Substitutions in an antibody Fv against a Hymenobacter four-helix bundle protein

Target sequence: MANGGAKADNPVVRLSFELALAVLAYVEELEAGRRYVVARQLLRCGTSVGANVREAQHAESRADFVHKCKIAAKEAEETDYWLQLYQHAPAYPTPPAPLTETLLSVRRLLARIIISSKANAA

Starting Fv sequence: VH: QVQLVQSGAEVKKPGASVKVSCKASGYTFTNYYMNWMRQAPGQGLEWMGWINPYTGFITYADKFQGRVTFTLDTSISTAYMELSRLRSDDTAVYYCARLVPNGDNKYADKWGQGTLVTVSS VL: DVVMTQSPLSLPVTLGQPASISCRSSQSLVDDFGVISLHWYLQKPGQSPQLLIYLVSNRAWGVPDRFSGSGSGTDFTLKISRVEAEDVGVYYCMQSNLFSITFGQGTKLEIK

Folding the sequences together gives this model.
Amino acid sequence: MANGGAKADNPVVRLSFELALAVLAYVEELEAGRRYVVARQLLRCGTSVGANVREAQHAESRADFVHKCKIAAKEAEETDYWLQLYQHAPAYPTPPAPLTETLLSVRRLLARIIISSKANAA
Amino acid sequence: QVQLVQSGAEVKKPGASVKVSCKASGYTFTNYYMNWMRQAPGQGLEWMGWINPYTGFITYADKFQGRVTFTLDTSISTAYMELSRLRSDDTAVYYCARLVPNGDNKYADKWGQGTLVTVSS
Amino acid sequence: DVVMTQSPLSLPVTLGQPASISCRSSQSLVDDFGVISLHWYLQKPGQSPQLLIYLVSNRAWGVPDRFSGSGSGTDFTLKISRVEAEDVGVYYCMQSNLFSITFGQGTKLEIK
């Protein structure tokens, strides 16, 4: 059963998977309104967060791990930018709180991971 | 205005399953998590888990992993909790409550009325 | 696992007098961003719990200003400046994090 985040190895893997599911649901709302170009762009950045988090679990070094986490963080920031635009655009469905709050948690967790990994590299 | 109405009391035998419903009204169902808790007679509150109705993503409390299942019917704004392989110490009042999404700081702001489940031989 | 410990577990109070309930966590609840996910609930006799205080010190809608919350780190306090008959019930503190919720054992407040 696709309860894929419930027993993931660590919080950022679980949470970024939940984020990806929320992005998929919101993209379907955008497509229902025929906003295909916007939907494709959001889908790409929004699901790339979790993809890069998963890739980071197989990093070759601490530096590679930090690099992949930074890529995930950049994708999360782009996702946040688009969702903020839709929140203020009257013709768009308002992103629901479970999407935007999960994204906030992912952004905070990635920032913590990057800071902690750099501190431990001494 | 915001209401969570749960199904009625149930009496079950050990080894059976129970499914409690929680119908939400007065708000957009998919904008809040649905939380499940229980309270054994004379005891405190025990968390069972939550479900995100927007995605279907579930977090179970470790104690209940493998025995509890959360499901949804978003077309009627209803959440369900099913607890299997019941034992006498599962006798409790079961509550649903909506959780305010607030990053990693979720809290329950509205509660259902509770559903007494009695497990007796 | 975060353990929440309340004291006292039983609190008889004279009507009109103040009451104070303590909640202690087994580890700091302050996250890296300064946010503290500590909340208080009241369960009146025969009723389901209701939210009183969220995020340490914010009163929920409709909660009288005689209720206040404070604290940081591992130690938190709910205060009632003047206990009224309607305040009788069991008070719970609750913490939440990314993937779990934990309650204190409860404090039963009674009018003596």

The target is a four-helix bundle protein from Hymenobacter, and the site spans two largely helical stretches, Pro11 to Glu29 and Pro96 to Arg112. The second heavy-chain loop, CDR-H2, covers a nonpolar patch around target Phe17, Leu21 and Ala22, while CDR-H3 lies along target Glu101 and Ser105. Light-chain CDR-L1 faces target Arg108 and Arg112, and CDR-L3 rests near target Leu15.

Numbering is sequential along each chain and follows no antibody scheme. All structures and binding effects here, however plausible, are computed rather than measured. Each variant is built on and compared with the baseline, the best design up to that point.

Consider first light Val56 to Gly. It is predicted to help binding and becomes the baseline. Neither residue at this CDR-L2 position keeps a contact with the target. Heavy Phe57 gains packing against target Arg14, but no direct contact explains the improvement.

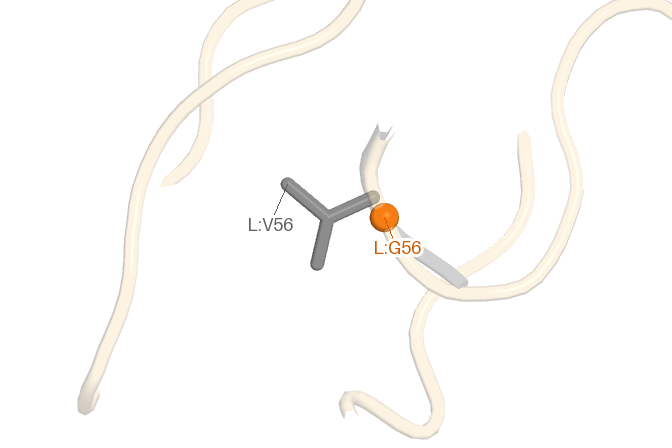
Light Val56 to Gly, with the old side chain gray and the new residue orange; target residues, blue in close-ups, are too distant to be drawn. Throughout, dashed lines are the polar contacts of just the one model drawn; the description keeps to bonds found in a majority of the models.

Relative to the baseline, heavy Asn52 to Tyr with light Phe99 to Arg greatly weakens the predicted association. Heavy Asn52, in CDR-H2, grazes target Glu18 and Pro98, while light Phe99, in CDR-L3, lies against target Pro11, Arg14 and Leu15. The variant cannot be placed reliably on the target. The tyrosine may crowd its site and the arginine may repel target Arg14, but their effects are not separated.

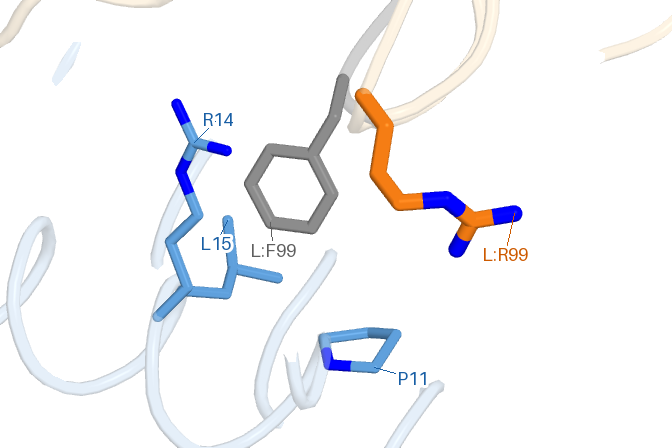
Light Phe99 to Arg, laid onto the earlier design's pose, beside target Pro11, Arg14 and Leu15.

Computationally, the binder carrying heavy Asn52 to Asp binds far less favorably than the baseline. No dependable binding arrangement emerges. Aspartate is about the size of asparagine, so the likely difficulty is a negative charge next to target Glu18, where the amide could donate a hydrogen bond.

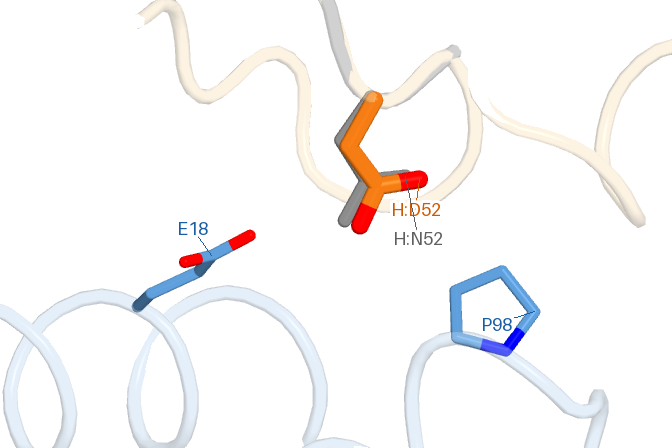
Heavy Asn52 to Asp, laid onto the earlier design's pose, beside target Glu18 and Pro98.

What heavy Phe57 to Lys does to predicted binding is reduce it sharply. The CDR-H2 phenylalanine packs against target Arg14, Phe17, Glu18 and Leu21, whereas the lysine variant has no well-defined placement. A slender, flexible side chain probably covers this broad patch poorly.

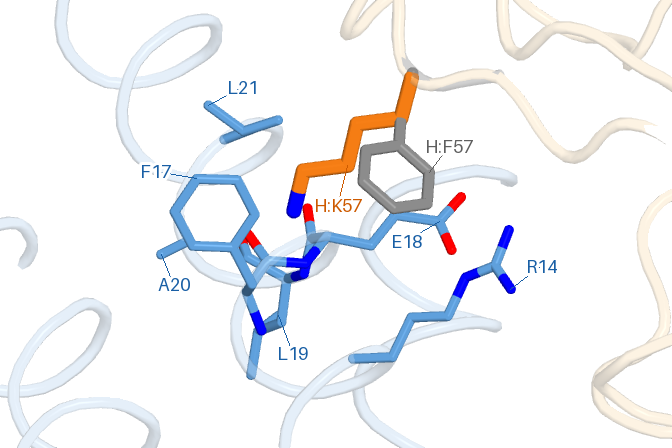
Heavy Phe57 to Lys, laid onto the earlier design's pose, near target Arg14, Phe17, Glu18 and Leu21.

The predicted affinity conferred by heavy Tyr54 to Phe roughly equals that of the baseline, which keeps its tyrosine. The CDR-H2 ring still sits against target Ala22, Ala25, Tyr26 and Pro96. It loses contact with target Pro98, along with hydrogen bonds to target Glu29 and the Tyr26 backbone. The hydroxyl therefore seems to add little, perhaps because water can satisfy the same partners.

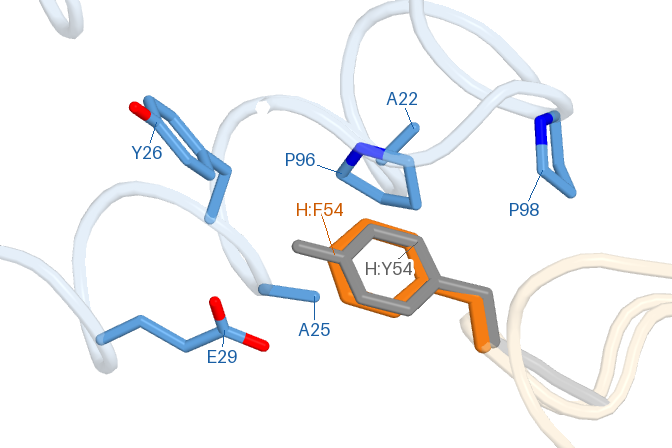
Heavy Tyr54 to Phe among target Ala22, Ala25, Tyr26, Glu29, Pro96 and Pro98.

Consider next light Asp31 to Asn. It is predicted to hurt binding severely. The CDR-L1 aspartate forms a salt bridge with target Arg108, and the variant yields no trustworthy model of the complex. Since the shape hardly changes, the lost negative charge is the probable cause.

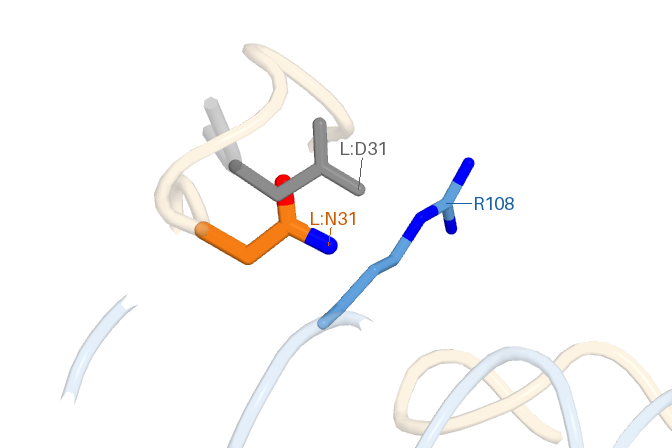
Light Asp31 to Asn beside target Arg108.

Relative to the baseline, heavy Thr55 to Val with heavy Ala108 to Ser strengthens the modelled association, and both are carried forward. In CDR-H2, valine touches target Leu21 and Ala22 as threonine did, but a methyl in place of the hydroxyl may suit these nonpolar neighbors better. Heavy position 108, in CDR-H3, has no lasting target contact in either form. The pair comes out ahead although heavy Gly103 loses a backbone hydrogen bond to target Ser105, and neither substitution can be credited alone.

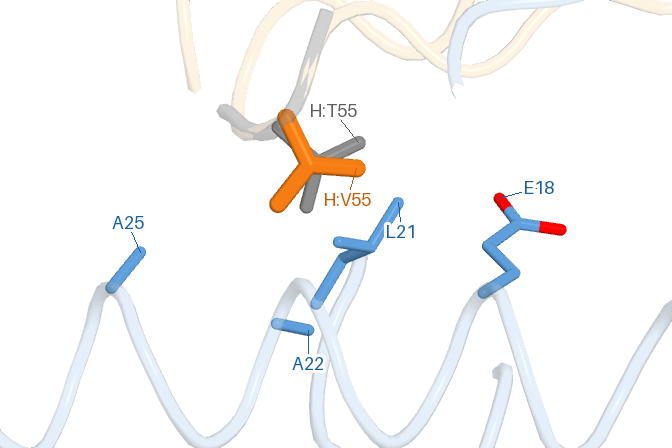
Heavy Thr55 to Val near target Glu18, Leu21, Ala22 and Ala25.

Computationally, the binder carrying heavy Thr30 to Ser binds comparably to the baseline, and the substitution is not kept. Both residues only brush target Pro98 from CDR-H1, so the missing methyl appears to have little role at the interface.

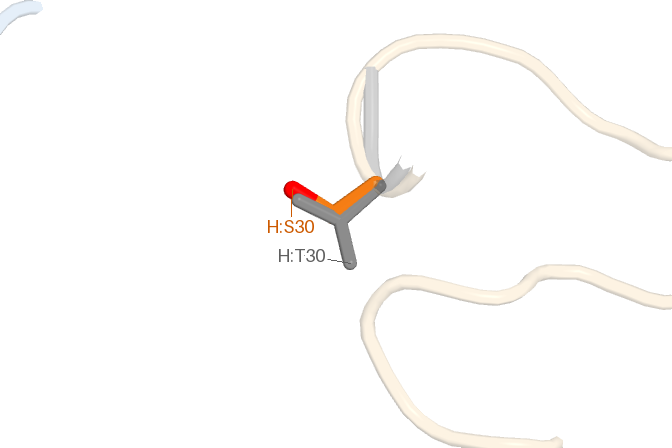
Heavy Thr30 to Ser, with no target residue near enough to be drawn.

The effect of heavy Asn102 to Lys with light Val35 to Asp is to improve predicted binding, and the pair joins the baseline. The CDR-H3 lysine, like the asparagine, makes only marginal contact with target Glu101. In CDR-L1, a valine with no stable target contact gives way to an aspartate that forms a salt bridge with target Arg108. Heavy Gly103 regains its backbone bond to target Ser105, while heavy Pro101 loses its packing against target Pro98. Better charge matching is a plausible explanation, although neither substitution is tested alone.

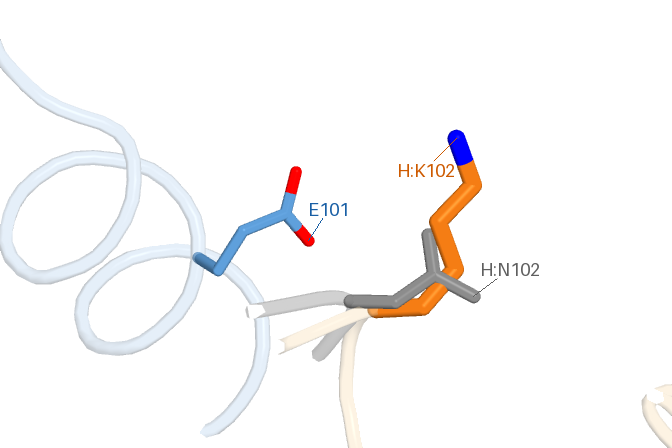
Heavy Asn102 to Lys beside target Glu101.

The computed affinity conferred by heavy Ile58 to Thr with heavy Gly103 to Glu trails that of the baseline. Heavy position 58, in CDR-H2, loses its backbone hydrogen bond to target Arg14 and now scarcely reaches it. The CDR-H3 glutamate keeps the backbone bonds to target Glu101 and Ser105, packs against target Leu104, Ser105 and Arg108, and forms a salt bridge with that arginine. However, it also approaches the like charge of target Glu101, and heavy Asp104 loses its backbone bond to target Ser105. The repulsion and lost bonds may outweigh the new contacts.

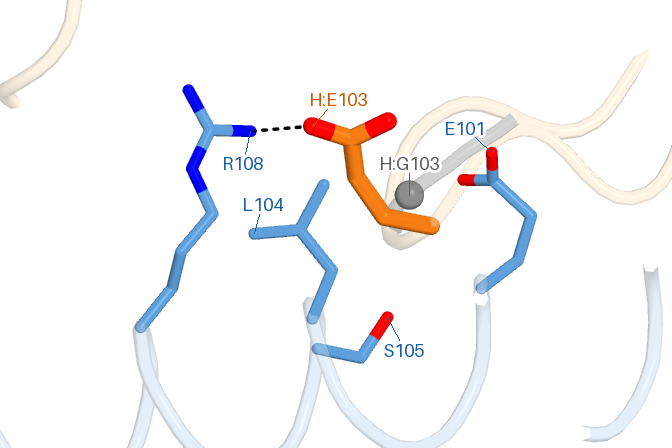
Heavy Gly103 to Glu among target Glu101, Leu104, Ser105 and Arg108.

Now consider heavy Phe57 to Arg with heavy Gly103 to Tyr. Together they leave predicted binding about the same, and the baseline stands. The arginine retains packing against target Phe17, Glu18 and Leu21, but not Gly4 or Arg14. The tyrosine contacts target Leu104 and keeps the backbone bond to target Glu101, losing the one to Ser105. Heavy Asp104 trades its backbone bond to target Ser105 for packing there and a salt bridge with target Arg108, and light Leu98 reaches target Leu109. Arginine's flat end group may replace a ring better than lysine can, or gains elsewhere may mask a cost.

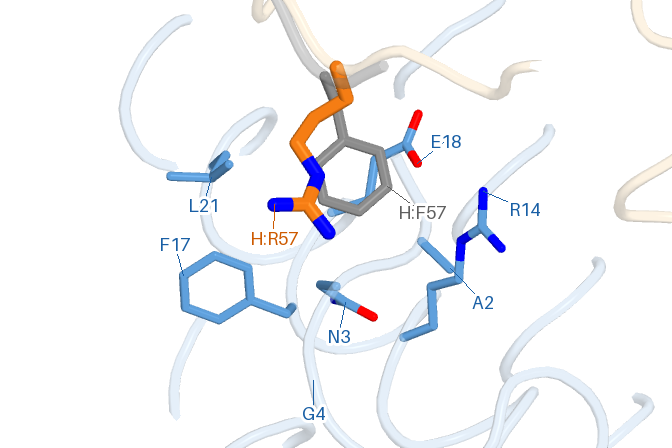
Heavy Phe57 to Arg near target Gly4, Arg14, Phe17, Glu18 and Leu21.

Relative to the baseline, heavy Pro53 to Ser strengthens the predicted association and is carried forward. Neither residue holds a target contact, so the contacts offer no explanation. Removing the proline might let the neighboring CDR-H2 residues settle more easily against the target.

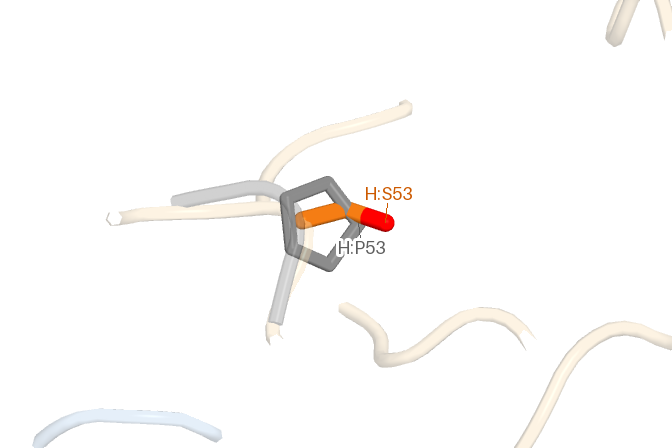
Heavy Pro53 to Ser, with no target residue near enough to be drawn.

Computationally, the binder carrying heavy Asn52 to Phe and heavy Tyr54 to Val binds much less favorably than the baseline. Heavy position 52 exchanges a hydrogen bond with target Glu18 for packing against target Pro96 and Pro98. The valine keeps none of the tyrosine's packing or hydrogen bonds. Heavy Tyr33 also loses its bonds to target Glu18 and Thr102, and heavy Val55 leaves target Ala22. New contacts from heavy Asn31 to target Pro96 and Ala97, and from heavy Phe57 to target Ala22, apparently do not make up for the disrupted fit.

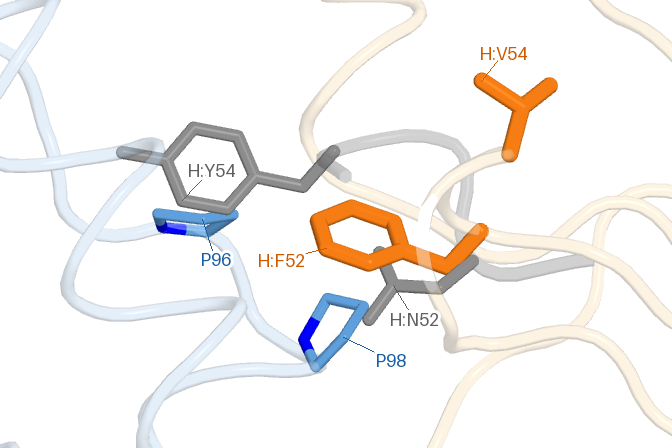
Heavy Tyr54 to Val and heavy Asn52 to Phe, with the old binder laid onto the new pose, near target Pro96 and Pro98.

What heavy Pro101 to Tyr with heavy Gly103 to Arg does to predicted binding is essentially nothing, and neither is kept. Where the CDR-H3 proline packs against target Ala97 and Glu101, tyrosine packs against Glu101 and Thr102 and hydrogen bonds to target Ser105 and the Glu101 backbone. Heavy position 103 keeps only its backbone bond to target Glu101. Heavy Asp104 gains packing against target Ser105, and both it and light Asp31 gain salt bridges with target Arg108, but heavy Tyr33 loses its bond to target Thr102. The gains and losses appear to cancel.

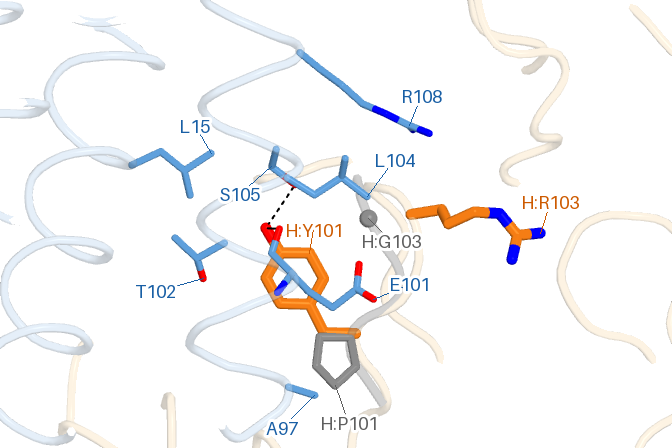
Heavy Pro101 to Tyr and heavy Gly103 to Arg near target Ala97, Glu101, Thr102, Ser105 and Arg108.

The best design overall is predicted to bind far better than the start. It carries heavy Pro53 to Ser, Thr55 to Val, Asn102 to Lys and Ala108 to Ser, together with light Val35 to Asp and Val56 to Gly.

Final Fv sequence: VH: QVQLVQSGAEVKKPGASVKVSCKASGYTFTNYYMNWMRQAPGQGLEWMGWINSYVGFITYADKFQGRVTFTLDTSISTAYMELSRLRSDDTAVYYCARLVPKGDNKYSDKWGQGTLVTVSS VL: DVVMTQSPLSLPVTLGQPASISCRSSQSLVDDFGDISLHWYLQKPGQSPQLLIYLGSNRAWGVPDRFSGSGSGTDFTLKISRVEAEDVGVYYCMQSNLFSITFGQGTKLEIK

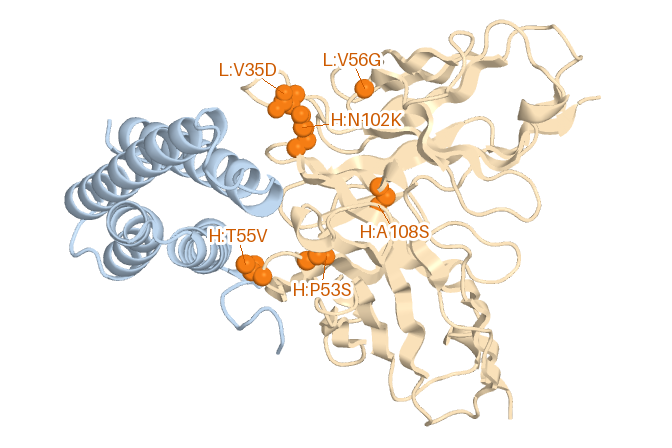
The whole final complex, with the target pale blue, the binder pale orange and the side chains that differ from the start as orange spheres.

The predictions favor a binder that covers the target's nonpolar patch with an aromatic ring at heavy 54, a small nonpolar residue at heavy 55 and a broad side chain such as phenylalanine at heavy 57. Target Glu18 is best met by neutral hydrogen-bond donors, heavy Tyr33 and Asn52. Aspartates at light 31, 32 and 35 suit the positive region around target Arg108 and Arg112, although in the final model it is light Asp35, rather than Asp31, that pairs with Arg108. Light Leu98 and Phe99 cover target Leu15, and the backbone at heavy 103 bonds to target Glu101 and Ser105. Serine at heavy 53 and glycine at light 56 are favored without direct contact.

The predictions disfavor aspartate at heavy 52, lysine at heavy 57 and asparagine at light 31. On evidence from paired substitutions only, they also argue against bulky rings at heavy 52, valine at heavy 54, arginine at light 99 and an acidic side chain beside target Glu101. None of the variants that enlarge heavy Gly103 improves predicted binding, despite the new contacts they form.